The site on this Streptomyces aminoglycoside phosphotransferase domain-containing protein poses a mixed chemical problem: a binder must cover aliphatic and aromatic side chains on several helices while accommodating the acidic and basic residues around them. The starting design, a 63-residue minibinder, is the first reference, meaning the best design so far. All structures and binding effects described here are computed, and none is measured.

Target sequence: MAEIPRFADRDFAIWLSSWLDRVQSVEAGRERRSTVVHGDLFADNVVVRQDGHLSVLGWETISLDDPLLDLGMAAVGLAQEAGILVAARLDALLSGYQDIAPLSEEDAAALPMEIVHAALIIAFHRYYRHNIRFPDPAKSSIHNEMIQFVDSVEKATSLQG

Starting binder: MSEYFRRVMRRHRDFFERYEGDELFRELMDFLVELFSRLGFSEEQIALSVYRFLKFQFENPDR

Predicted starting complex, target first:
């Protein structure tokens, strides 16, 4: 069995652990709403209509556990370009989502941190996949796009930190 | 294994059964448990975080 290396990149490990702590603290203090949510809302499951609204495909993967995290995953996939939050696309995503499932004021206020949470999961996935499981020097730093995106979200949404 | 982790496994039985016997899945699960434990996460936070990271890693390999 190959040994799984620890985070050799100390800056990434510190960054990830710091943000994970902030996300977990916020989520621990918030009640979770039970709802029907599409479990995979990445771009390949979403169609942009002519009026700029989004339609969701592939409802067979619906999950009841993490509705805001699923929306956050969709935001990373659809409202991000090259590490920058694209506000117009986020607005379109939210408008389309709320046609199906209106967000409470509490859920809407929690969404920026849920977007960050999704980005942390993707950052870890990219780091682990391309530095540990399938080392590839050409892709060894693509998790940095998510580091940049988290910074973009924090600045655009006035998260403390 | 904590009771919170058993609860998460029961709640997501189909997912954990899908990867039963997969050595890479078990190695990553053990690594994530150790990682979040060293970061000081509560048993409940460890259970949820391990599941979320495993699910994404194994069900979104091209992303």
């Amino acid at each position: 069995m190959a040994e799984i290396p620890r985070f050799a990149d100390r800056d990434f490990a510190i960054w990830l652990s710091s943000w994970l702590d902030r996300v977990q603290s916020v989520e621990a203090g918030r009640e979770r709403r039970s709802t029907v949510v599409h479990g995979d809302l990445f771009a390949d499951n979403v169609v942009v209509r002519q009026d700029g609204h989004l339609s969701v495909l592939g409802w067979e993967t619906i999950s009841l556990d993490d509705p805001l995290l699923d929306l956050g995953m969709a935001a990373v996939g659809l409202a991000q370009e090259a590490g920058i939050l694209v506000a117009a696309r986020l607005d379109a995503l939210l408008s389309g989502y709320q046609d199906i499932a209106p967000l409470s004021e509490e859920d809407a206020a929690a969404l920026p941190m849920e977007i960050v949470h999704a980005a942390l999961i993707i950052a870890f996935h990219r780091y682990y996949r391309h530095n540990i499981r399938f080392p590839d020097p050409a892709k060894s730093s693509i998790h940095n796009e998510m580091i940049q995106f988290v910074d973009s979200v924090e600045k655009a949404t006035s998260l403390q930190g | 294994m904590s009771e919170y982790f058993r609860r998460v496994m029961r709640r997501h039985r189909d997912f954990f059964e899908r990867y039963e016997g997969d050595e890479l899945f078990r190695e990553l699960m053990d690594f994530l448990v150790e990682l979040f434990s060293r970061l000081g996460f509560s048993e409940e936070q460890i259970a949820l975080s391990v599941y979320r990271f495993l699910k994404f890693q194994f069900e979104n390999p091209d992303r």

## Candidate 1: p.Arg52Tyr

Binder Arg52, in helix 4, sits near a like charge, target Arg32. The swap to tyrosine is predicted to impair binding severely, and the reference stays. No reliable pose emerges, but the arginine's charge or reach may be worth more than the apparent repulsion costs.

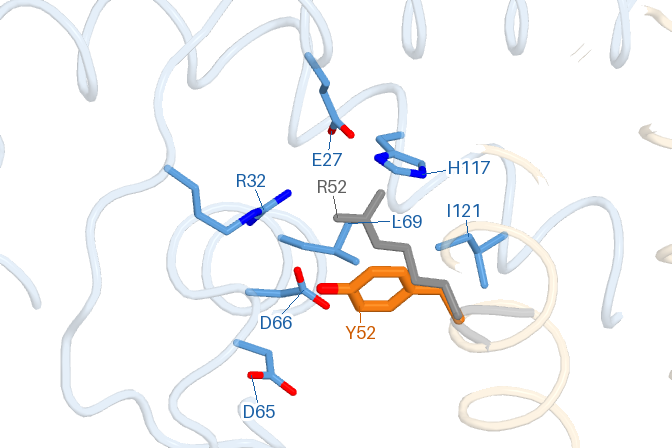
The p.Arg52Tyr swap laid onto the reference pose, with the old side chain gray, the new one orange, and target residues including Glu27, Arg32 and Asp66 blue. Only one of the repeated predictions is pictured each time, with dashes for its possible hydrogen bonds; the text counts only contacts that most of the models share.

## Candidate 2: p.Leu28Tyr

Leu28, in binder helix 3, rests against target Phe124 and Tyr128. Tyrosine here is computed to be unfavorable and is dropped. It keeps both partners, and contacts form elsewhere, but binder Gln57 leaves target Tyr128 and binder Pro61 loses its backbone hydrogen bond to target Arg129. The larger ring may displace the binder's C-terminal end.

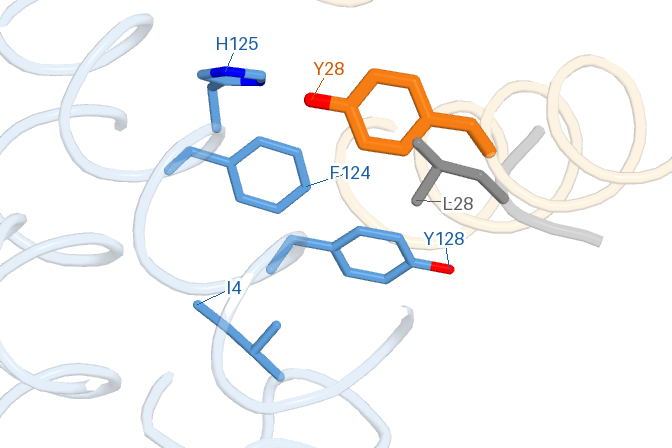
The p.Leu28Tyr swap beside target Ile4, Phe124, His125 and Tyr128.

## Candidate 3: p.Phe41Pro

Binder Phe41, in the loop between helices 3 and 4, covers target Leu20 and Gln24. With proline, predicted affinity decreases sharply, so phenylalanine stays. The complex cannot be modelled with confidence; proline may both remove useful packing and distort the turn.

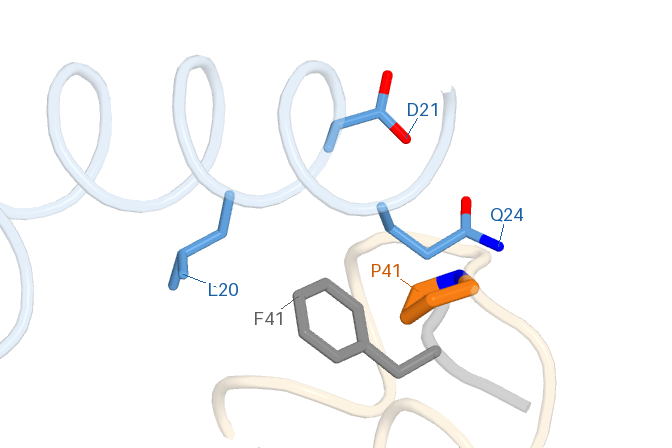
The p.Phe41Pro swap near target Leu20, Asp21 and Gln24.

## Candidate 4: p.Arg11Ser and p.Lys55Asp

Binder Arg11, in helix 1, has no consistent target partner, while Lys55, in helix 4, grazes target Ser63. The pair is expected to hurt binding badly and is discarded. No dependable pose results. Lost positive charge could be responsible, but the effects of the swaps cannot be separated.

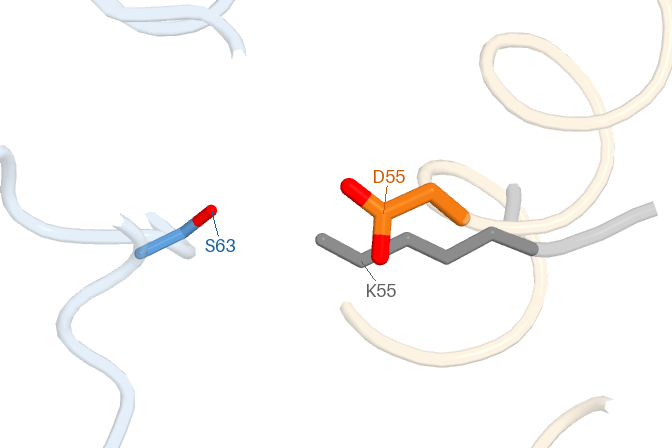
The p.Lys55Asp swap laid onto the reference pose, with target Ser63.

## Candidate 5: p.Leu28Trp

Tryptophan replaces the binder's helix 3 leucine that lies against target Phe124 and Tyr128. This is computed to be strongly unfavorable, and leucine remains. The binder has no clear placement. Together with the tyrosine result, this suggests limited room, with the larger ring costing more.

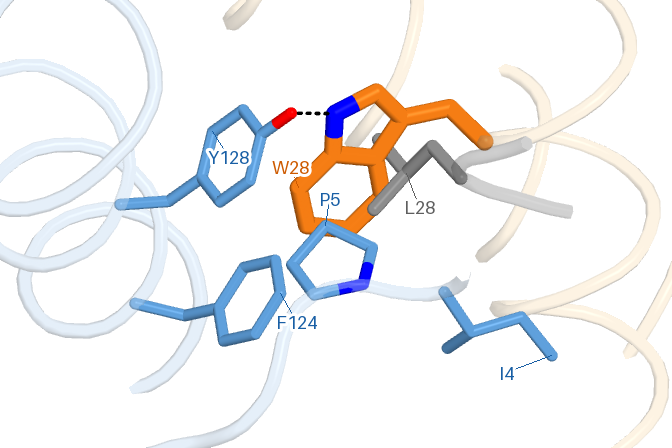
The p.Leu28Trp swap among target Ile4, Pro5, Phe124 and Tyr128.

## Candidate 6: p.Lys55Glu and p.Phe56Tyr

In binder helix 4, Lys55 brushes target Ser63, and Phe56 nestles among target Phe42, Met73, Ile121, Ile122 and His125. Together the swaps are predicted to impair binding greatly, and neither is kept. Without a trustworthy pose, the cause could be the charge reversal, a hydroxyl buried in a mostly nonpolar pocket, or both.

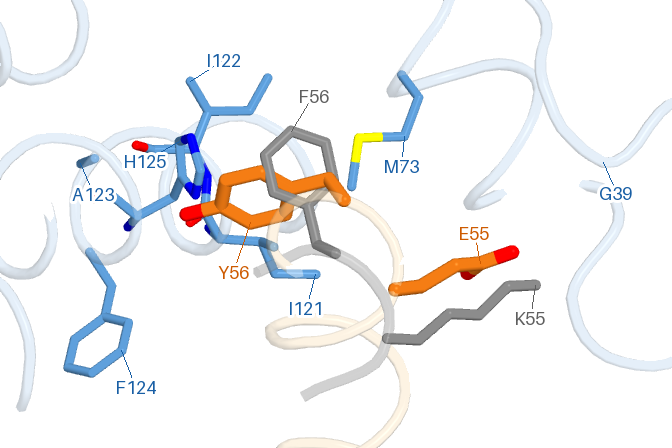
The p.Lys55Glu and p.Phe56Tyr swaps laid onto the reference pose, near target Met73, Ile121, Ile122 and His125.

## Candidate 7: p.Glu34Tyr

Binder Glu34, in helix 3, makes no lasting contact with the target. Predicted affinity decreases with tyrosine, leaving the reference in place. The ring reaches target Met1, but the pose shifts, separating binder Phe53 from target Leu20 and binder Gln57 from target Tyr128. A contact at the chain's end probably compensates poorly for central packing.

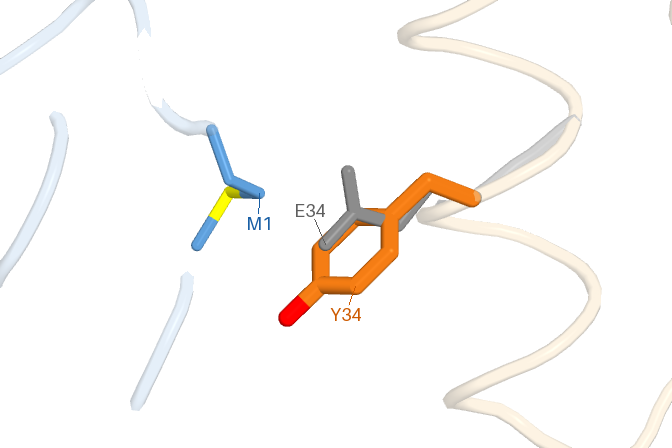
The p.Glu34Tyr swap by target Met1, with the old binder laid onto the new pose.

## Candidate 8: p.Lys55Glu

Binder Lys55, the helix 4 residue that skims target Ser63, now changes alone. The swap is expected to hurt binding greatly and is rejected. It yields no reliable pose, so this swap would suffice to explain candidate 6. An acid here may be repelled by nearby target Asp66 and Asp70, which also fits the aspartate in candidate 4.

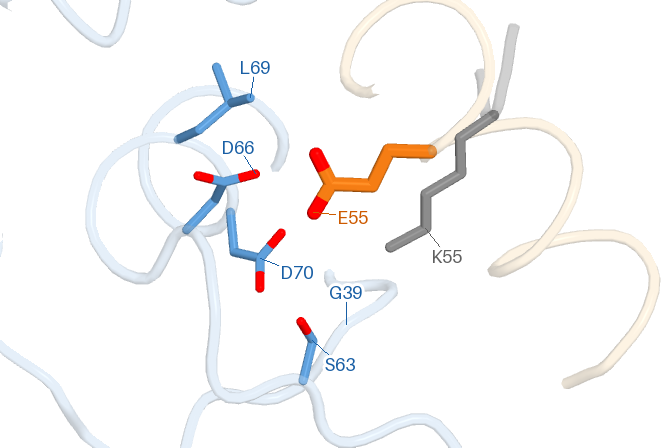
The p.Lys55Glu swap laid onto the reference pose, near target Ser63, Asp66 and Asp70.

## Candidate 9: p.Leu24Asp and p.Gln57Met

Binder Leu24, in helix 3, only just reaches target Arg133. Binder Gln57, in helix 4, hydrogen-bonds to target His125 and leans on Tyr128. The pair is predicted to improve binding and becomes the reference.

Binder Asp24 forms a salt bridge with target Arg133, while Met57 lies across target Phe124, His125 and Tyr128. The pose shifts: binder Phe31 trades target Ile4 for Tyr128 and Ile132, and binder Arg52 moves clear of target Arg32. Charge pairing and methionine's pliable fit against rings may both contribute, but neither swap is tested alone.

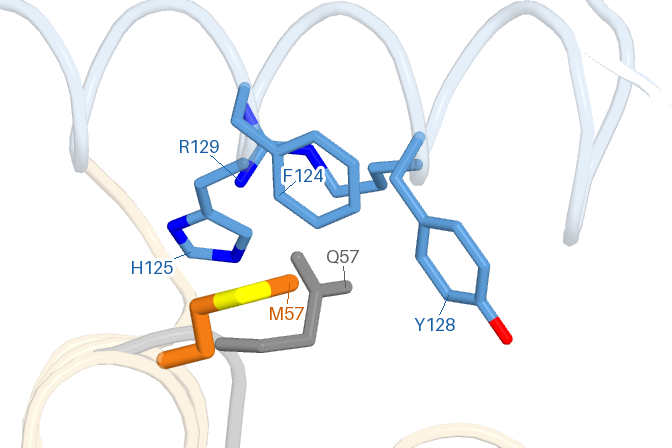
The p.Gln57Met swap beside target Phe124, His125, Tyr128 and Arg129.

## Candidate 10: p.Leu35Phe

Leu35, in binder helix 3, contacts target Ile4, Phe7 and Phe124. Phenylalanine is computed to be favorable and is carried forward. On the target, it keeps Ile4 and Phe7 and exchanges Phe124 for Leu16 and Leu20, probably filling this hydrophobic patch more completely.

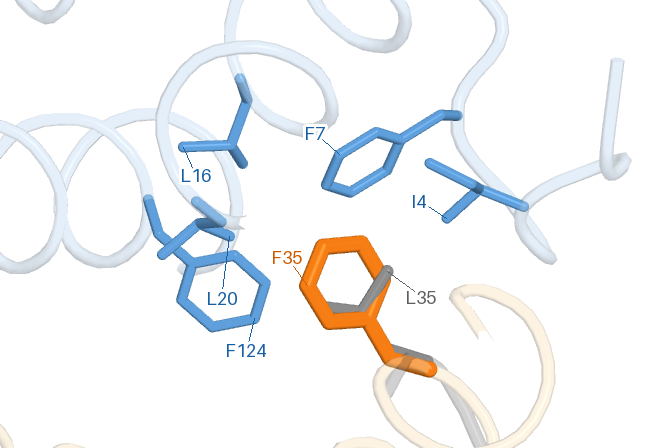
The p.Leu35Phe swap among target Ile4, Phe7, Leu16, Leu20 and Phe124.

## Candidate 11: p.Phe36Met

Binder Phe36, in helix 3, makes only glancing contact with target Leu20. Predicted affinity decreases steeply with methionine, so the reference holds. Met36 grazes target Gln24, and binder Met57 loses target Tyr128. These small changes hardly explain the drop; the ring may support the binder's own fold.

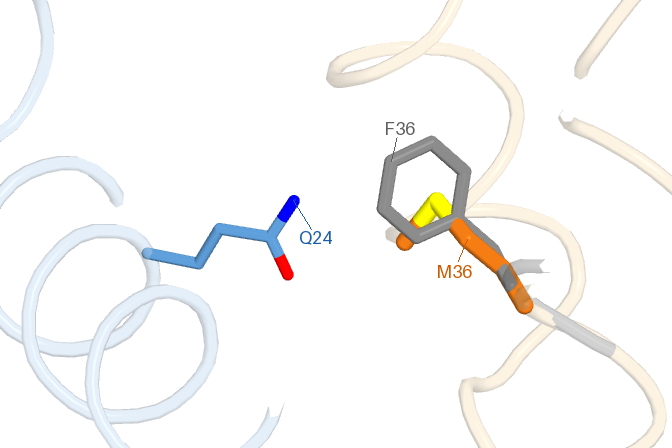
The p.Phe36Met swap near target Gln24, with the old binder laid onto the new pose.

## Candidate 12: p.Glu27His

In the reference, Glu27 of binder helix 3 forms a salt bridge with target Arg6. Histidine is expected to hurt binding and is not adopted. It merely brushes target Tyr128, and binder Phe31, Glu34 and Phe35 lose contacts along the target's N-terminal loop. The salt bridge may hold that loop against the helix.

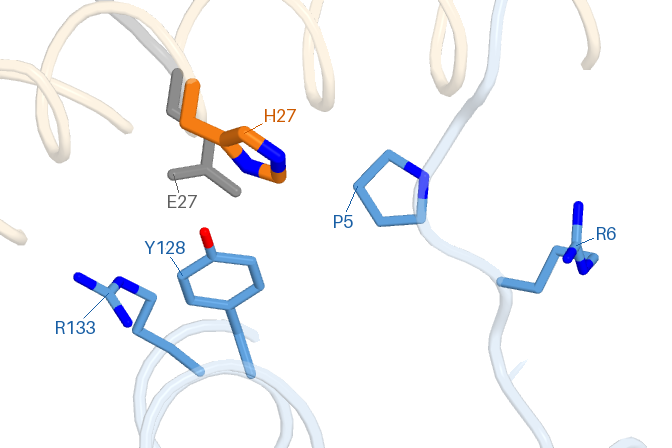
The p.Glu27His swap with target Pro5, Arg6, Tyr128 and Arg133.

## Candidate 13: p.His12Leu

Binder His12, in the loop after helix 1, touches and hydrogen-bonds to target Asp65. Leucine is predicted to impair binding, and histidine stays. Leu12 finds no stable partner, and the shifted pose gains contacts near the binder's N-terminus but breaks the bridge from binder Glu27 to target Arg6. A polar contact with target Asp65 likely helps orient the binder.

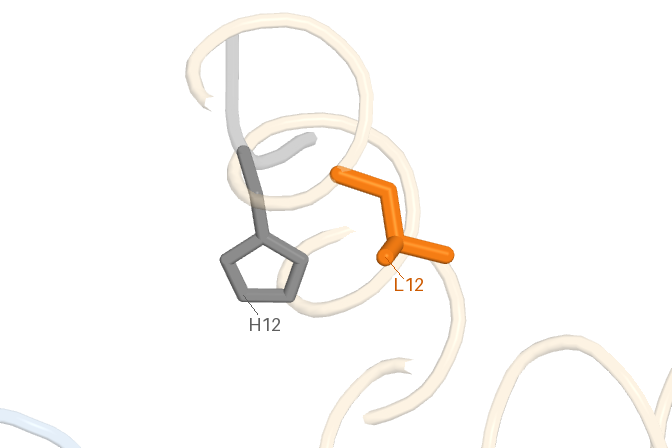
The p.His12Leu swap, with the old binder laid onto the new pose and no target residue close enough to draw.

## Candidate 14: p.Phe35Lys

Phe35, in binder helix 3, sits among target Ile4, Phe7, Leu16 and Leu20. Lysine is computed to be highly unfavorable and is set aside. No credible pose remains, probably because a patch that accepts leucine and prefers phenylalanine cannot stabilize a buried charge.

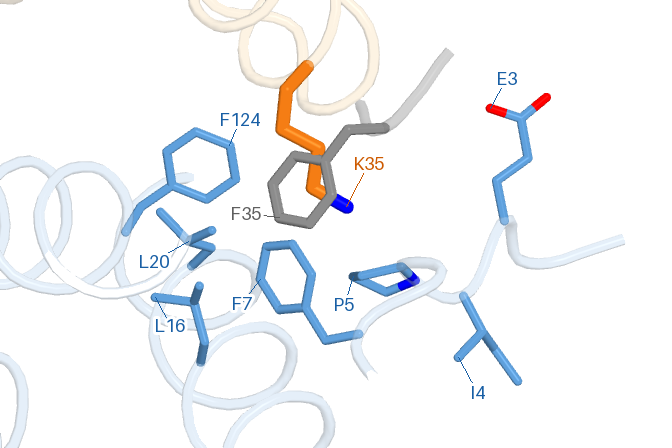
The p.Phe35Lys swap among target Ile4, Phe7, Leu16 and Leu20.

## Candidate 15: p.Phe31Met

Binder Phe31, in helix 3, spans target Pro5, Arg6, Phe7, Phe124, Tyr128 and Ile132. With methionine, predicted affinity increases, making this the reference. Met31 retains only target Pro5 and Tyr128, and binder Arg38 releases target Glu3 and Pro5. However, binder Asp24 and Leu28 gain packing against target Arg133 and Phe124, respectively. The slimmer, flexible side chain may let its neighbors settle closer.

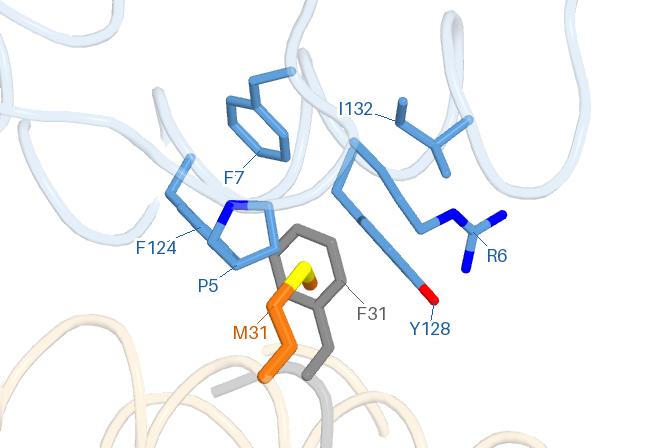
The p.Phe31Met swap with target Pro5, Arg6, Phe7, Phe124, Tyr128 and Ile132.

## Candidate 16: p.Arg11Lys

Arg11, in binder helix 1, now forms a salt bridge with target Asp65. Lysine leaves predicted affinity essentially unchanged, and the reference keeps arginine. Lys11 preserves the bridge and rests against the same aspartate, suggesting that either cation serves.

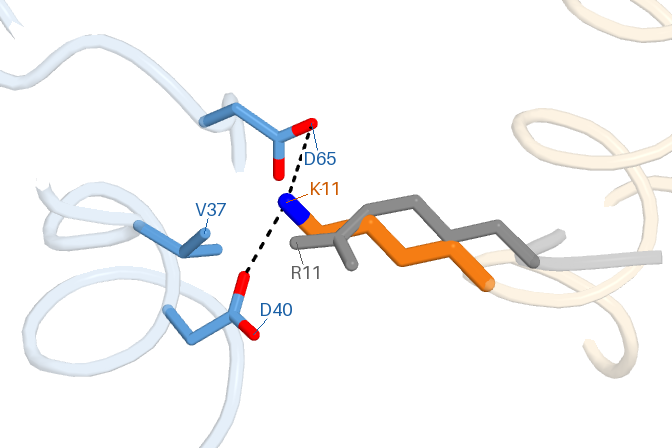
The p.Arg11Lys swap near target Val37, Asp40 and Asp65.

## The resulting design

Candidate 15 is the best overall, carrying p.Leu24Asp, p.Phe31Met, p.Leu35Phe and p.Gln57Met. It is predicted to bind far better than the starting design, with a confidently modelled interface.

Final binder: MSEYFRRVMRRHRDFFERYEGDEDFRELMDMLVEFFSRLGFSEEQIALSVYRFLKFMFENPDR

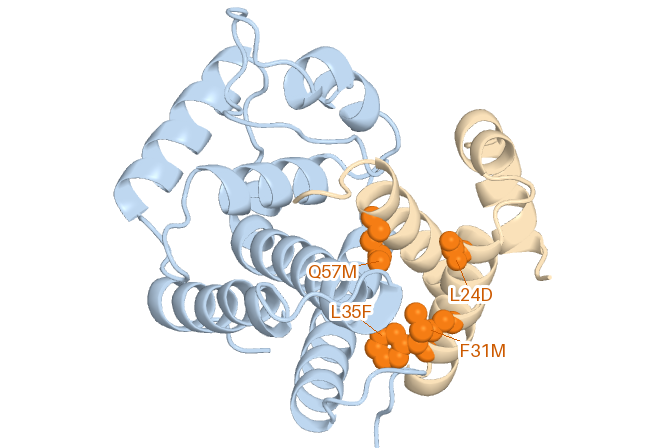
The whole final complex, with the target pale blue, the binder pale orange, and side chains that differ from the start as orange spheres.

## What this target wants

The predictions favor a hydrophobic face on binder helices 3 and 4, sized position by position: phenylalanine at 35 for target Ile4, Leu16 and Leu20, but leucine at 28 and methionine at 31 beside target Tyr128. They also favor retaining binder Phe36 and Phe41. Binder Phe53, Phe56 and Met57 cover the target helix from Ile121 to Tyr128, though their individual contributions are untested.

Around this core, the favored design matches charges. Binder Asp24 and Glu27 meet target Arg133 and Arg6, while a cation at binder position 11 and His12 meet target Asp65. Binder Arg52 ends up bridging target Glu27 and Asp66, with binder Lys55 alongside on target Leu64.

The predictions argue against bulky aromatics at binder position 28, a charge at 35, proline at 41, an acid at 55, tyrosine at 34 or 52, and removing the polar partners at 27 and 12. They favor a side chain that fits with its neighbors over one that simply touches more of the target.